How does an antibody hold on to a surface where greasy side chains, charges of both signs and exposed backbone lie side by side? It has to cover the nonpolar patches while giving the polar groups partners as good as the water they lose. That was the problem posed by this site, made of strands and loops, on the head-closure protein from Bradyrhizobium. All the structures and effects that follow came from computation, and none was measured in an experiment.

The target sequence was: MAINLDVLLQSPIFDFWAVDCTFVPLKSQPSASSYPGRGILNTYSTDVTALDGSLYSDQRTILDIRESEFAVLPMQNDHVIIPVDCNNVPKGEYQIVDAVSDGGGQTMLTIRKYETVI

The starting antibody Fv was: VH: EVQLVESGGGLVQPGGSLRLSCAASGFTLSDYFMSWVRQAPGKGLEWVSVIDYDGNTNYADSVKGRFTISRHNSKNTLYLQMNSLRAEDTAVYYCARTSYIGFVWGQGTTVTVSS VL: DIVMTQSPSFLSASVGDRVTITCRASQGDDDDFAWYQQKPGKAPKLLIYAASNLESGVPSRFSGSGSGTEFTLTISSLQPEDFATYYCQQRDGGFIWTFGQGTKLEIK

This is the structural model for those sequences.
């Protein structure tokens, strides 16, 4: 019996952790208005050694989405609006800088702050 | 501090040309969508043009074929080349950093097209 | 193309009044809608973004609301510094922006 990956990705874990956001399809659908969506926000850090031997954190923000929830997938240089602070991700407007599918119905969006809501 | 400073406005005759500049500081211009917006005397705001991350451009119908938006990344400067100017192009021209949640505006530069 | 129509185009009011400015869009989305204030000789100032979110540093007497194709800006108790021209703005796909024609608010 083949397991339907969309059923697994719609599990209570995704529904529990996913946050609502707004997608601005600047590149994927240039003529379309923004639309509601959701994904799981995560932040993780990688220590990087500078040329002078000092350490600093290189922080990455990832928005994991289920591909079945999108008529047209978000892509690099689309924007995402995060409406509330969540999981150490400040609210604001973000640029999608990379989009990588896992081949199993999920896409990992790397996002970078574009504009702060002040 | 984010700042946008427009320059290059002036008096020009109909059919003439003018190039506006917008010097950006406090941010890297090529990381943002940038726009020109104009306001004729006593009139409302009119969006003119936008340039995206990749250098793709779009224009209001009223200026297509006559105006060209561009940027110079190492100078952190946005440009608007205006050709075949008409009396109705008379306006204050604003440079703006464009975002979904709102524009960040410059101070404006005045273009007057008159005989 | 989105067409933005503000009403009224001109409004005379006294300090302390409650004023309401309406904007109709041919196509509307709460996340794509903003209100600006402009004083003579100055660049526009953002008041409200995403239809109802107050920009930082904007007094709480300003509020925005709306649904569908009708949006409103309300000033609950008009102050002397609020006499200005107000514009609505909406994005028309591909970062094409449309502004309303403006509402001039003057002291009575």
């Amino acid at each position: 019996m083949a397991i339907n990956l969309d059923v697994l990705l719609q599990s209570p874990i995704f529904d529990f952790w996913a946050v609502d956001c707004t997608f601005v399809p600047l590149k994927s659908q240039p003529s379309a208005s923004s639309y509601p969506g959701r994904g799981i926000l995560n932040t993780y850090s990688t220590d990087v050694t500078a040329l002078d031997g000092s350490l600093y954190s290189d922080q990455r923000t990832i928005l994991d989405i289920r591909e079945s929830e999108f008529a047209v997938l978000p892509m690099q240089n689309d924007h995402v609006i995060i409406p509330v602070d969540c999981n150490n991700v400040p609210k604001g407007e973000y640029q999608i800088v990379d989009a990588v599918s896992d081949g199993g119905g999920q896409t990992m969006l790397t996002i970078r702050k574009y504009e702060t809501v002040i | 501090e984010v700042q946008l400073v427009e320059s290059g406005g002036g008096l020009v005759q109909p059919g003439g040309s003018l190039r506006l500049s917008c010097a950006a500081s406090g941010f890297t211009l090529s990381d943002y969508f940038m726009s020109w917006v104009r306001q004729a005397p006593g009139k409302g705001l009119e969006w003119v043009s936008v340039i995206d991350y990749d250098g793709n451009t779009n224009y209001a119908d009223s200026v297509k074929g006559r105006f060209t938006i561009s940027r110079h990344n190492s100078k952190n400067t946005l440009y608007l080349q205006m050709n075949s100017l008409r009396a109705e192009d008379t306006a204050v021209y604003y440079c703006a950093r464009t975002s979904y949640i709102g524009f960040v505006w410059g101070q404006g530069t005045t273009v007057t097209v008159s005989s | 193309d989105i067409v933005m129509t503000q009403s009224p185009s001109f409004l005379s009011a006294s300090v302390g009044d409650r004023v309401t400015i309406t904007c109709r869009a041919s196509q509307g989305d709460d996340d794509d809608f903003a209100w600006y204030q402009q004083k003579p000789g100055k660049a526009p100032k953002l008041l409200i973004y995403a239809a109802s979110n107050l920009e930082s540093g904007v007094p709480s007497r300003f509020s925005g609301s709306g649904s569908g194709t009708e949006f409103t800006l309300t000033i609950s108790s008009l102050q002397p510094e609020d006499f200005a021209t107000y514009y609505c703005q909406q994005r028309d796909g591909g970062f094409i922006w449309t502004f309303g024609q403006g509402t001039k608010l003057e002291i009575k």

Numbering runs sequentially along each chain. Antibody residues are marked VH or VL, and unmarked residues belong to the target. Each mutant was compared with the parent sequence, meaning the best design up to that point.

We begin with R to F at position 91 of VL, which was predicted to be severely damaging. The arginine had hydrogen-bonded to the backbone of A32, something a phenyl ring cannot do. That loss may have mattered, but the mutant could not be placed reliably on the target.

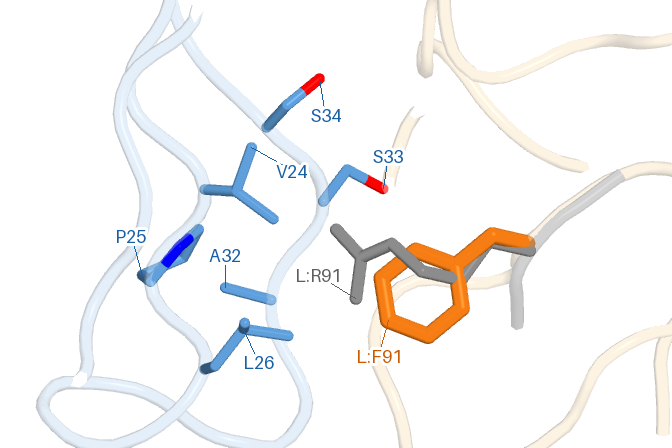
R to F at VL position 91, overlaid on the parent pose near L26, A32 and S34, with the old side chain gray, the new one orange and target residues blue. Dashes in these pictures mark polar contacts in a single prediction; the text counts only contacts that most of the models share.

Y to L at position 32 of VH was expected to reduce affinity. The tyrosine had both rested against Y114 and hydrogen-bonded to its backbone, whereas leucine kept only the packing. New contacts with E93 and P30 elsewhere apparently did not compensate.

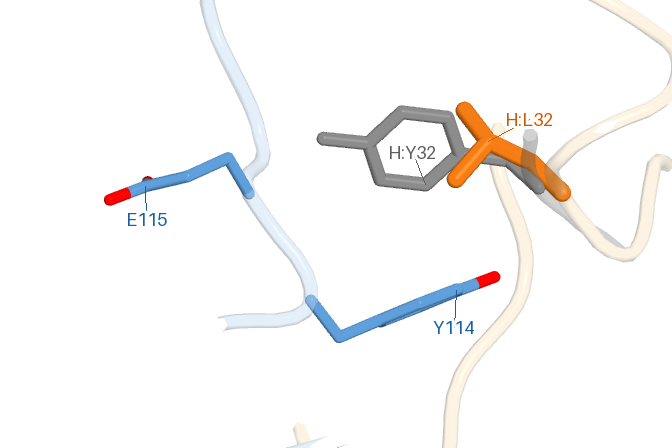
Y to L at VH position 32, beside Y114 and E115.

Combining Y to M at position 32 with Y to N at position 53, both in VH, was predicted to destabilize the complex greatly. Both tyrosines had touched Y114, and VH Y53 had also packed against N77 and Q95 and hydrogen-bonded to H79. No dependable pose emerged, and the two edits could not be separated.

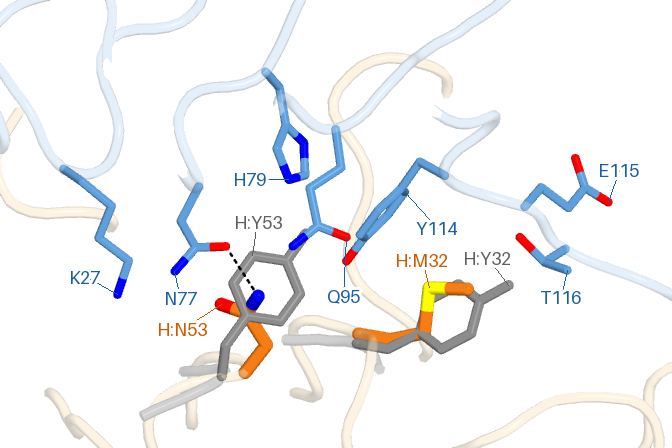
Y to M at VH position 32 and Y to N at VH position 53, with N77, H79, Q95 and Y114.

R to H at position 97 of VH was predicted to be damaging. Arginine had formed a salt bridge with E115. The shorter, mostly neutral histidine instead packed on Y114 and bonded to the backbone of E115, while VH Y32 lost its hydrogen bond. This suggested that reach and positive charge were valuable here.

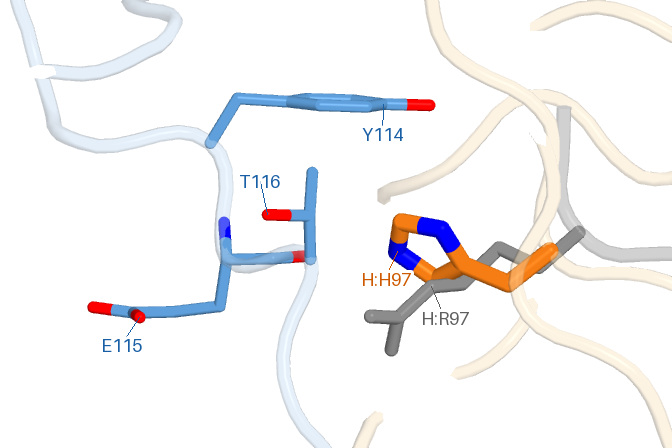
R to H at VH position 97, near Y114, E115 and T116.

For Y to W at position 53 of VH together with R to N at position 91 of VL, affinity was expected to fall steeply. Tryptophan lacks the hydroxyl available to H79, and asparagine may have been too short to reach A32. Without a trustworthy pose, both explanations remained conjecture.

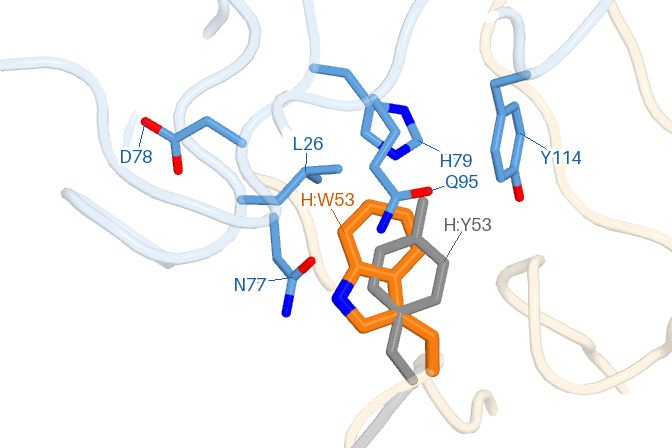
Y to W at VH position 53, overlaid on the parent pose near N77, H79, Q95 and Y114.

N to D at position 58 of VH was predicted to be advantageous, and this mutant became the parent sequence. The edit added negative charge with little change in shape. Neither residue touched the target consistently, so the contacts did not explain the gain.

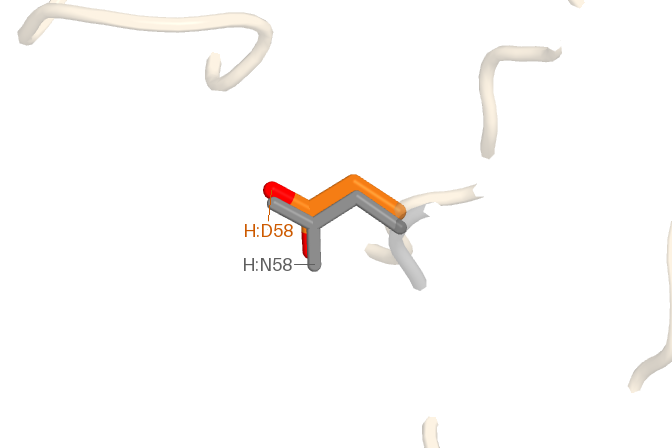
N to D at VH position 58, with no target residue close enough to be drawn.

Next came F to A at position 33 and Y to D at position 53 of VH, a pair predicted to be highly damaging. It removed the ring lying against L26 and put a small, charged group where tyrosine had spanned N77, H79, Q95 and Y114. The model settled on no clear binding mode.

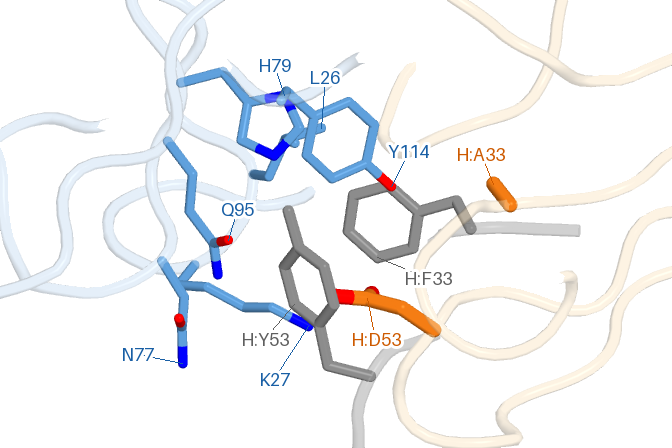
F to A at VH position 33 and Y to D at VH position 53, with L26, N77, H79 and Y114.

F to E at position 33 with R to Y at position 97, again in VH, was expected to reduce affinity sharply. The pose was uncertain, but the chemistry offered possible reasons: an acid replaced the ring beside nonpolar L26, and E115 lost its positive partner.

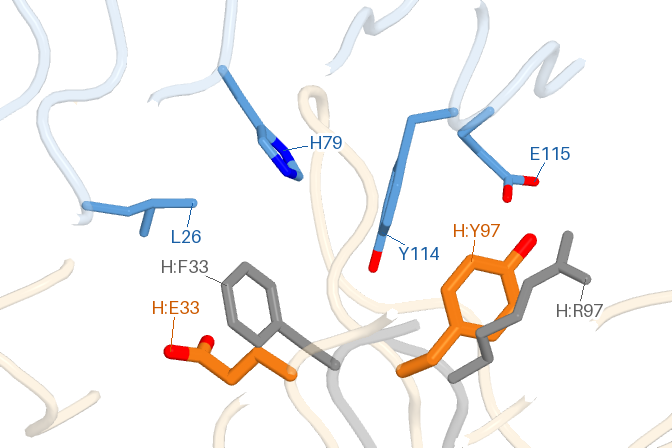
F to E at VH position 33 and R to Y at VH position 97, overlaid on the parent pose near L26, Y114 and E115.

D to E at position 52 and R to K at position 97 of VH were together predicted to destabilize the complex severely. The original residues had formed salt bridges with K27 and E115, respectively. Both charges were preserved, yet no reliable pose was found, hinting that length or shape mattered for at least one bridge.

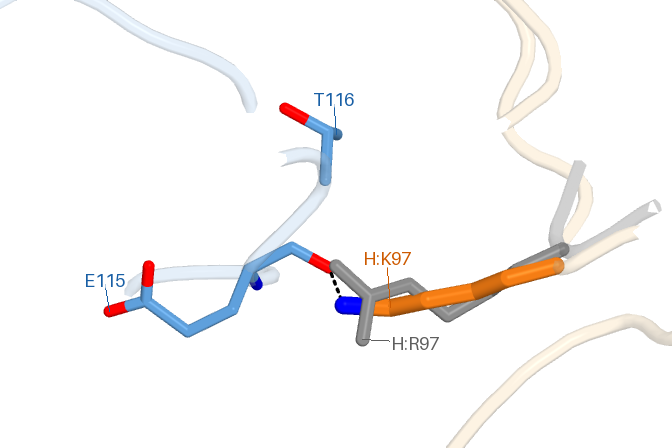
R to K at VH position 97, near E115 and T116.

F to A at position 33 of VH, paired with D to N at position 29 of VL, was expected to enhance affinity, and both edits were carried into the parent sequence. Alanine gave up the packing on L26 but kept the backbone hydrogen bond to Y114, which needs no particular side chain. VL N29 packed against S33, where the aspartate had made no lasting contact.

Elsewhere, VH Y53 and VL S56 gained hydrogen bonds to the backbones of N77 and I118, and VL F95 reached H79. Neither edit could take sole credit. Still, alanine could evidently be accommodated, which cast suspicion on VH D53 in the earlier pairing.

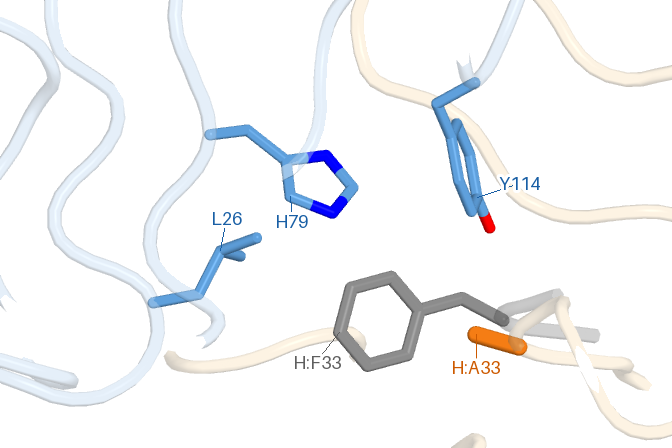
F to A at VH position 33, near L26, H79 and Y114.

Y to D at position 32 of VH was predicted to be very damaging. Aspartate still touched Y114 but lost the hydrogen bond to its backbone, and the salt bridge from VH R97 to E115 disappeared. An extra negative charge near E115 may explain why the penalty exceeded that of leucine.

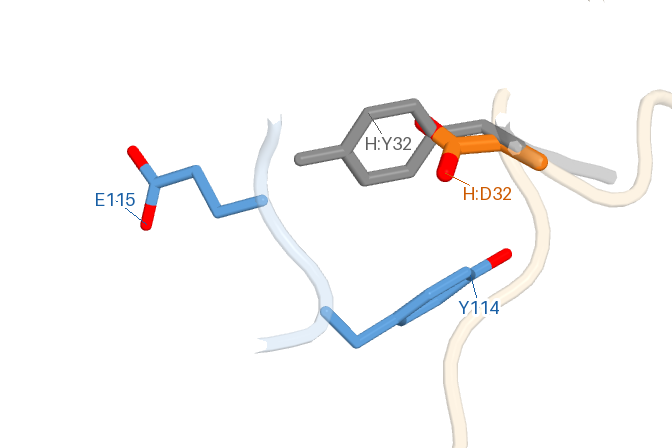
Y to D at VH position 32, beside Y114 and E115.

Y to F at position 100 of VH with N to Y at position 53 of VL was predicted to destabilize the complex. Phenylalanine kept the packing on V24 and I81 and the backbone bond to E93, but lost both the hydrogen bond and the packing with S34. The VL position made no steady contact either way, pointing tentatively to the missing hydroxyl.

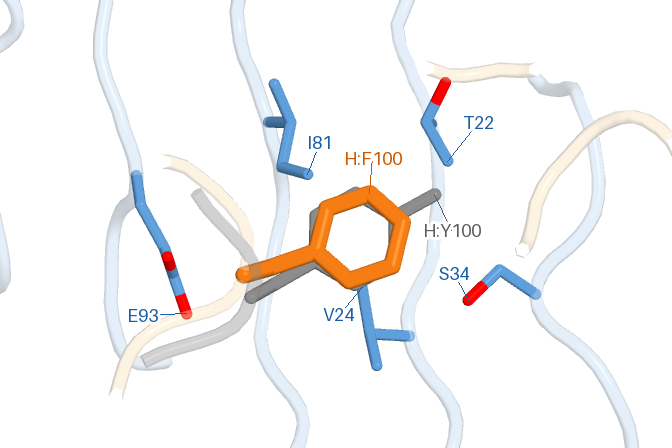
Y to F at VH position 100, among V24, S34, I81 and E93.

When Y to F at position 100 of VH was joined by D to Q at position 92 of VL, affinity was expected to drop. Neither VL residue engaged the target steadily. The VH ring added packing on E93, but again lost hold of S34.

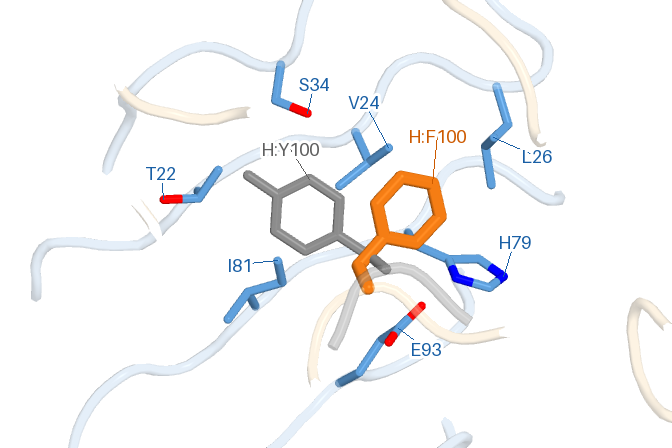
Y to F at VH position 100, with V24, L26, S34, I81 and E93.

Y to L at position 32 of VH, now on the updated parent sequence, was again predicted to be damaging. Leucine packed on Y114 without bonding to its backbone, while VH S99 and VH I101 lost packing around Y114 and E115. Hydrophobic contact alone seemed insufficient.

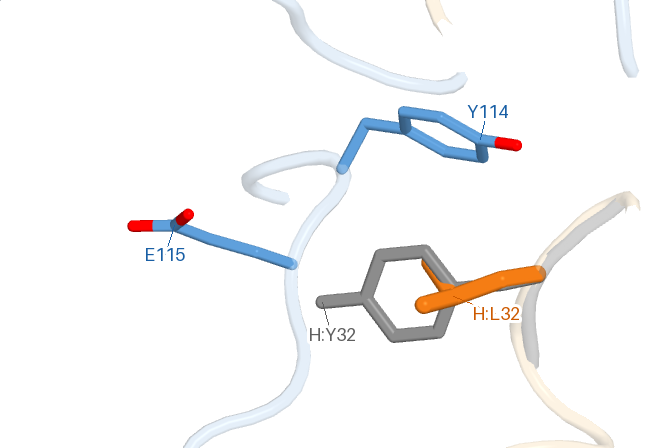
Y to L at VH position 32, with Y114 and E115.

A large loss of affinity was expected from D to Q at position 52 with Y to F at position 100, both in VH. The salt bridge to K27 became a neutral hydrogen bond, and VH D54 lost its bond to N77. Phenylalanine touched S34 but could not bond to it. Since the other mutants carrying VH F100 had suffered less, the lost charge probably added to the cost.

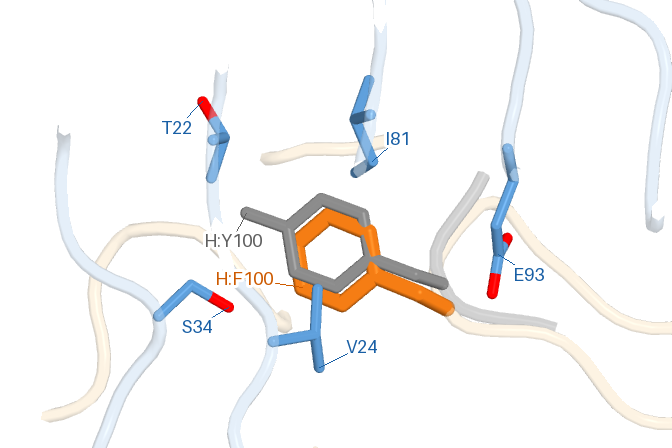
Y to F at VH position 100, near T22, V24, S34 and I81.

D to H at position 31 of VL was predicted to be tolerated, with essentially no change, so the parent sequence stayed. Aspartate had only grazed S34, whereas histidine packed against S34 and P36. VL N29 gained a bond to the S34 backbone, but VH Y100 lost its contacts with that serine. Gains and losses may have cancelled.

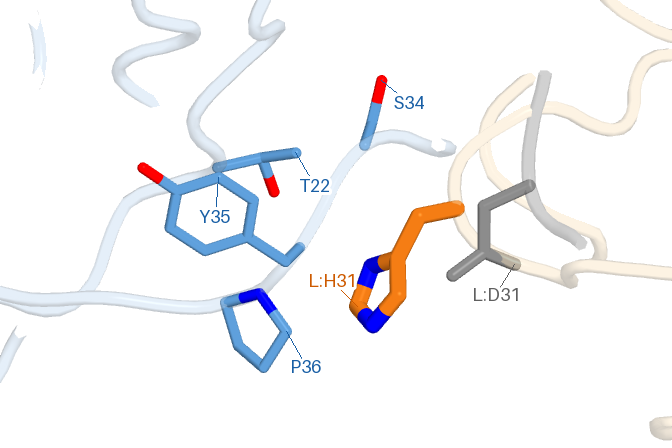
D to H at VL position 31, beside S34, Y35 and P36.

Y to F at position 100 of VH with F to Y at position 95 of VL was expected to reduce affinity. The VH ring traded S34 and I81 for packing on L26 and E93, while the VL ring kept L26 but lost H79. Either edit could have contributed, although every mutant with VH F100 had lacked that position's hydrogen bond to S34.

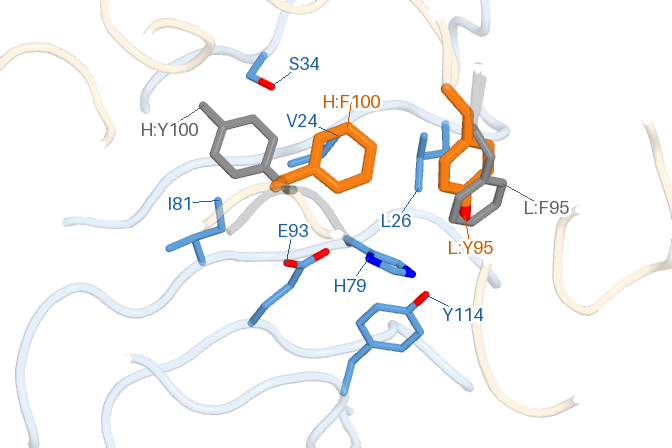
Y to F at VH position 100 and F to Y at VL position 95, with V24, L26, S34, H79 and I81.

The best design therefore carried N to D at position 58 and F to A at position 33 of VH, plus D to N at position 29 of VL. It was predicted to bind far better than the start, with moderate confidence in the modelled interface.

Its sequence was: VH: EVQLVESGGGLVQPGGSLRLSCAASGFTLSDYAMSWVRQAPGKGLEWVSVIDYDGNTDYADSVKGRFTISRHNSKNTLYLQMNSLRAEDTAVYYCARTSYIGFVWGQGTTVTVSS VL: DIVMTQSPSFLSASVGDRVTITCRASQGNDDDFAWYQQKPGKAPKLLIYAASNLESGVPSRFSGSGSGTEFTLTISSLQPEDFATYYCQQRDGGFIWTFGQGTKLEIK

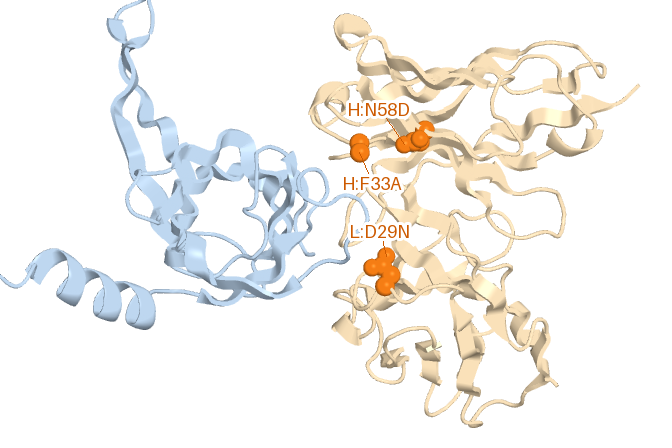
The final complex, with the target pale blue, the antibody pale orange and the side chains that differ from the start as orange spheres.

So what did this target want? The predictions favored tyrosines that could both pack and hydrogen-bond: VH Y32 at Y114, VH Y53 among N77, H79, Q95 and Y114, and VH Y100 between V24, I81 and S34. They favored opposite charges with suitable reach, with VH D52 facing K27 and VH R97 facing E115, and they favored keeping VL R91 by the A32 backbone. Of these, only VH Y32, VH R97 and VL R91 were tested alone.

Around that core, the preferred design had backbone bonds to Y114 and E93, nonpolar packing from VH I101 and VL F95, a small residue at VH position 33, a neutral amide at VL position 29 and an acid at VH position 58. The predictions argued against stripping hydrogen-bonding groups from the contact rings, putting an acid at VH position 32, neutralizing the salt bridges, or assuming that any side chain of the same charge would do.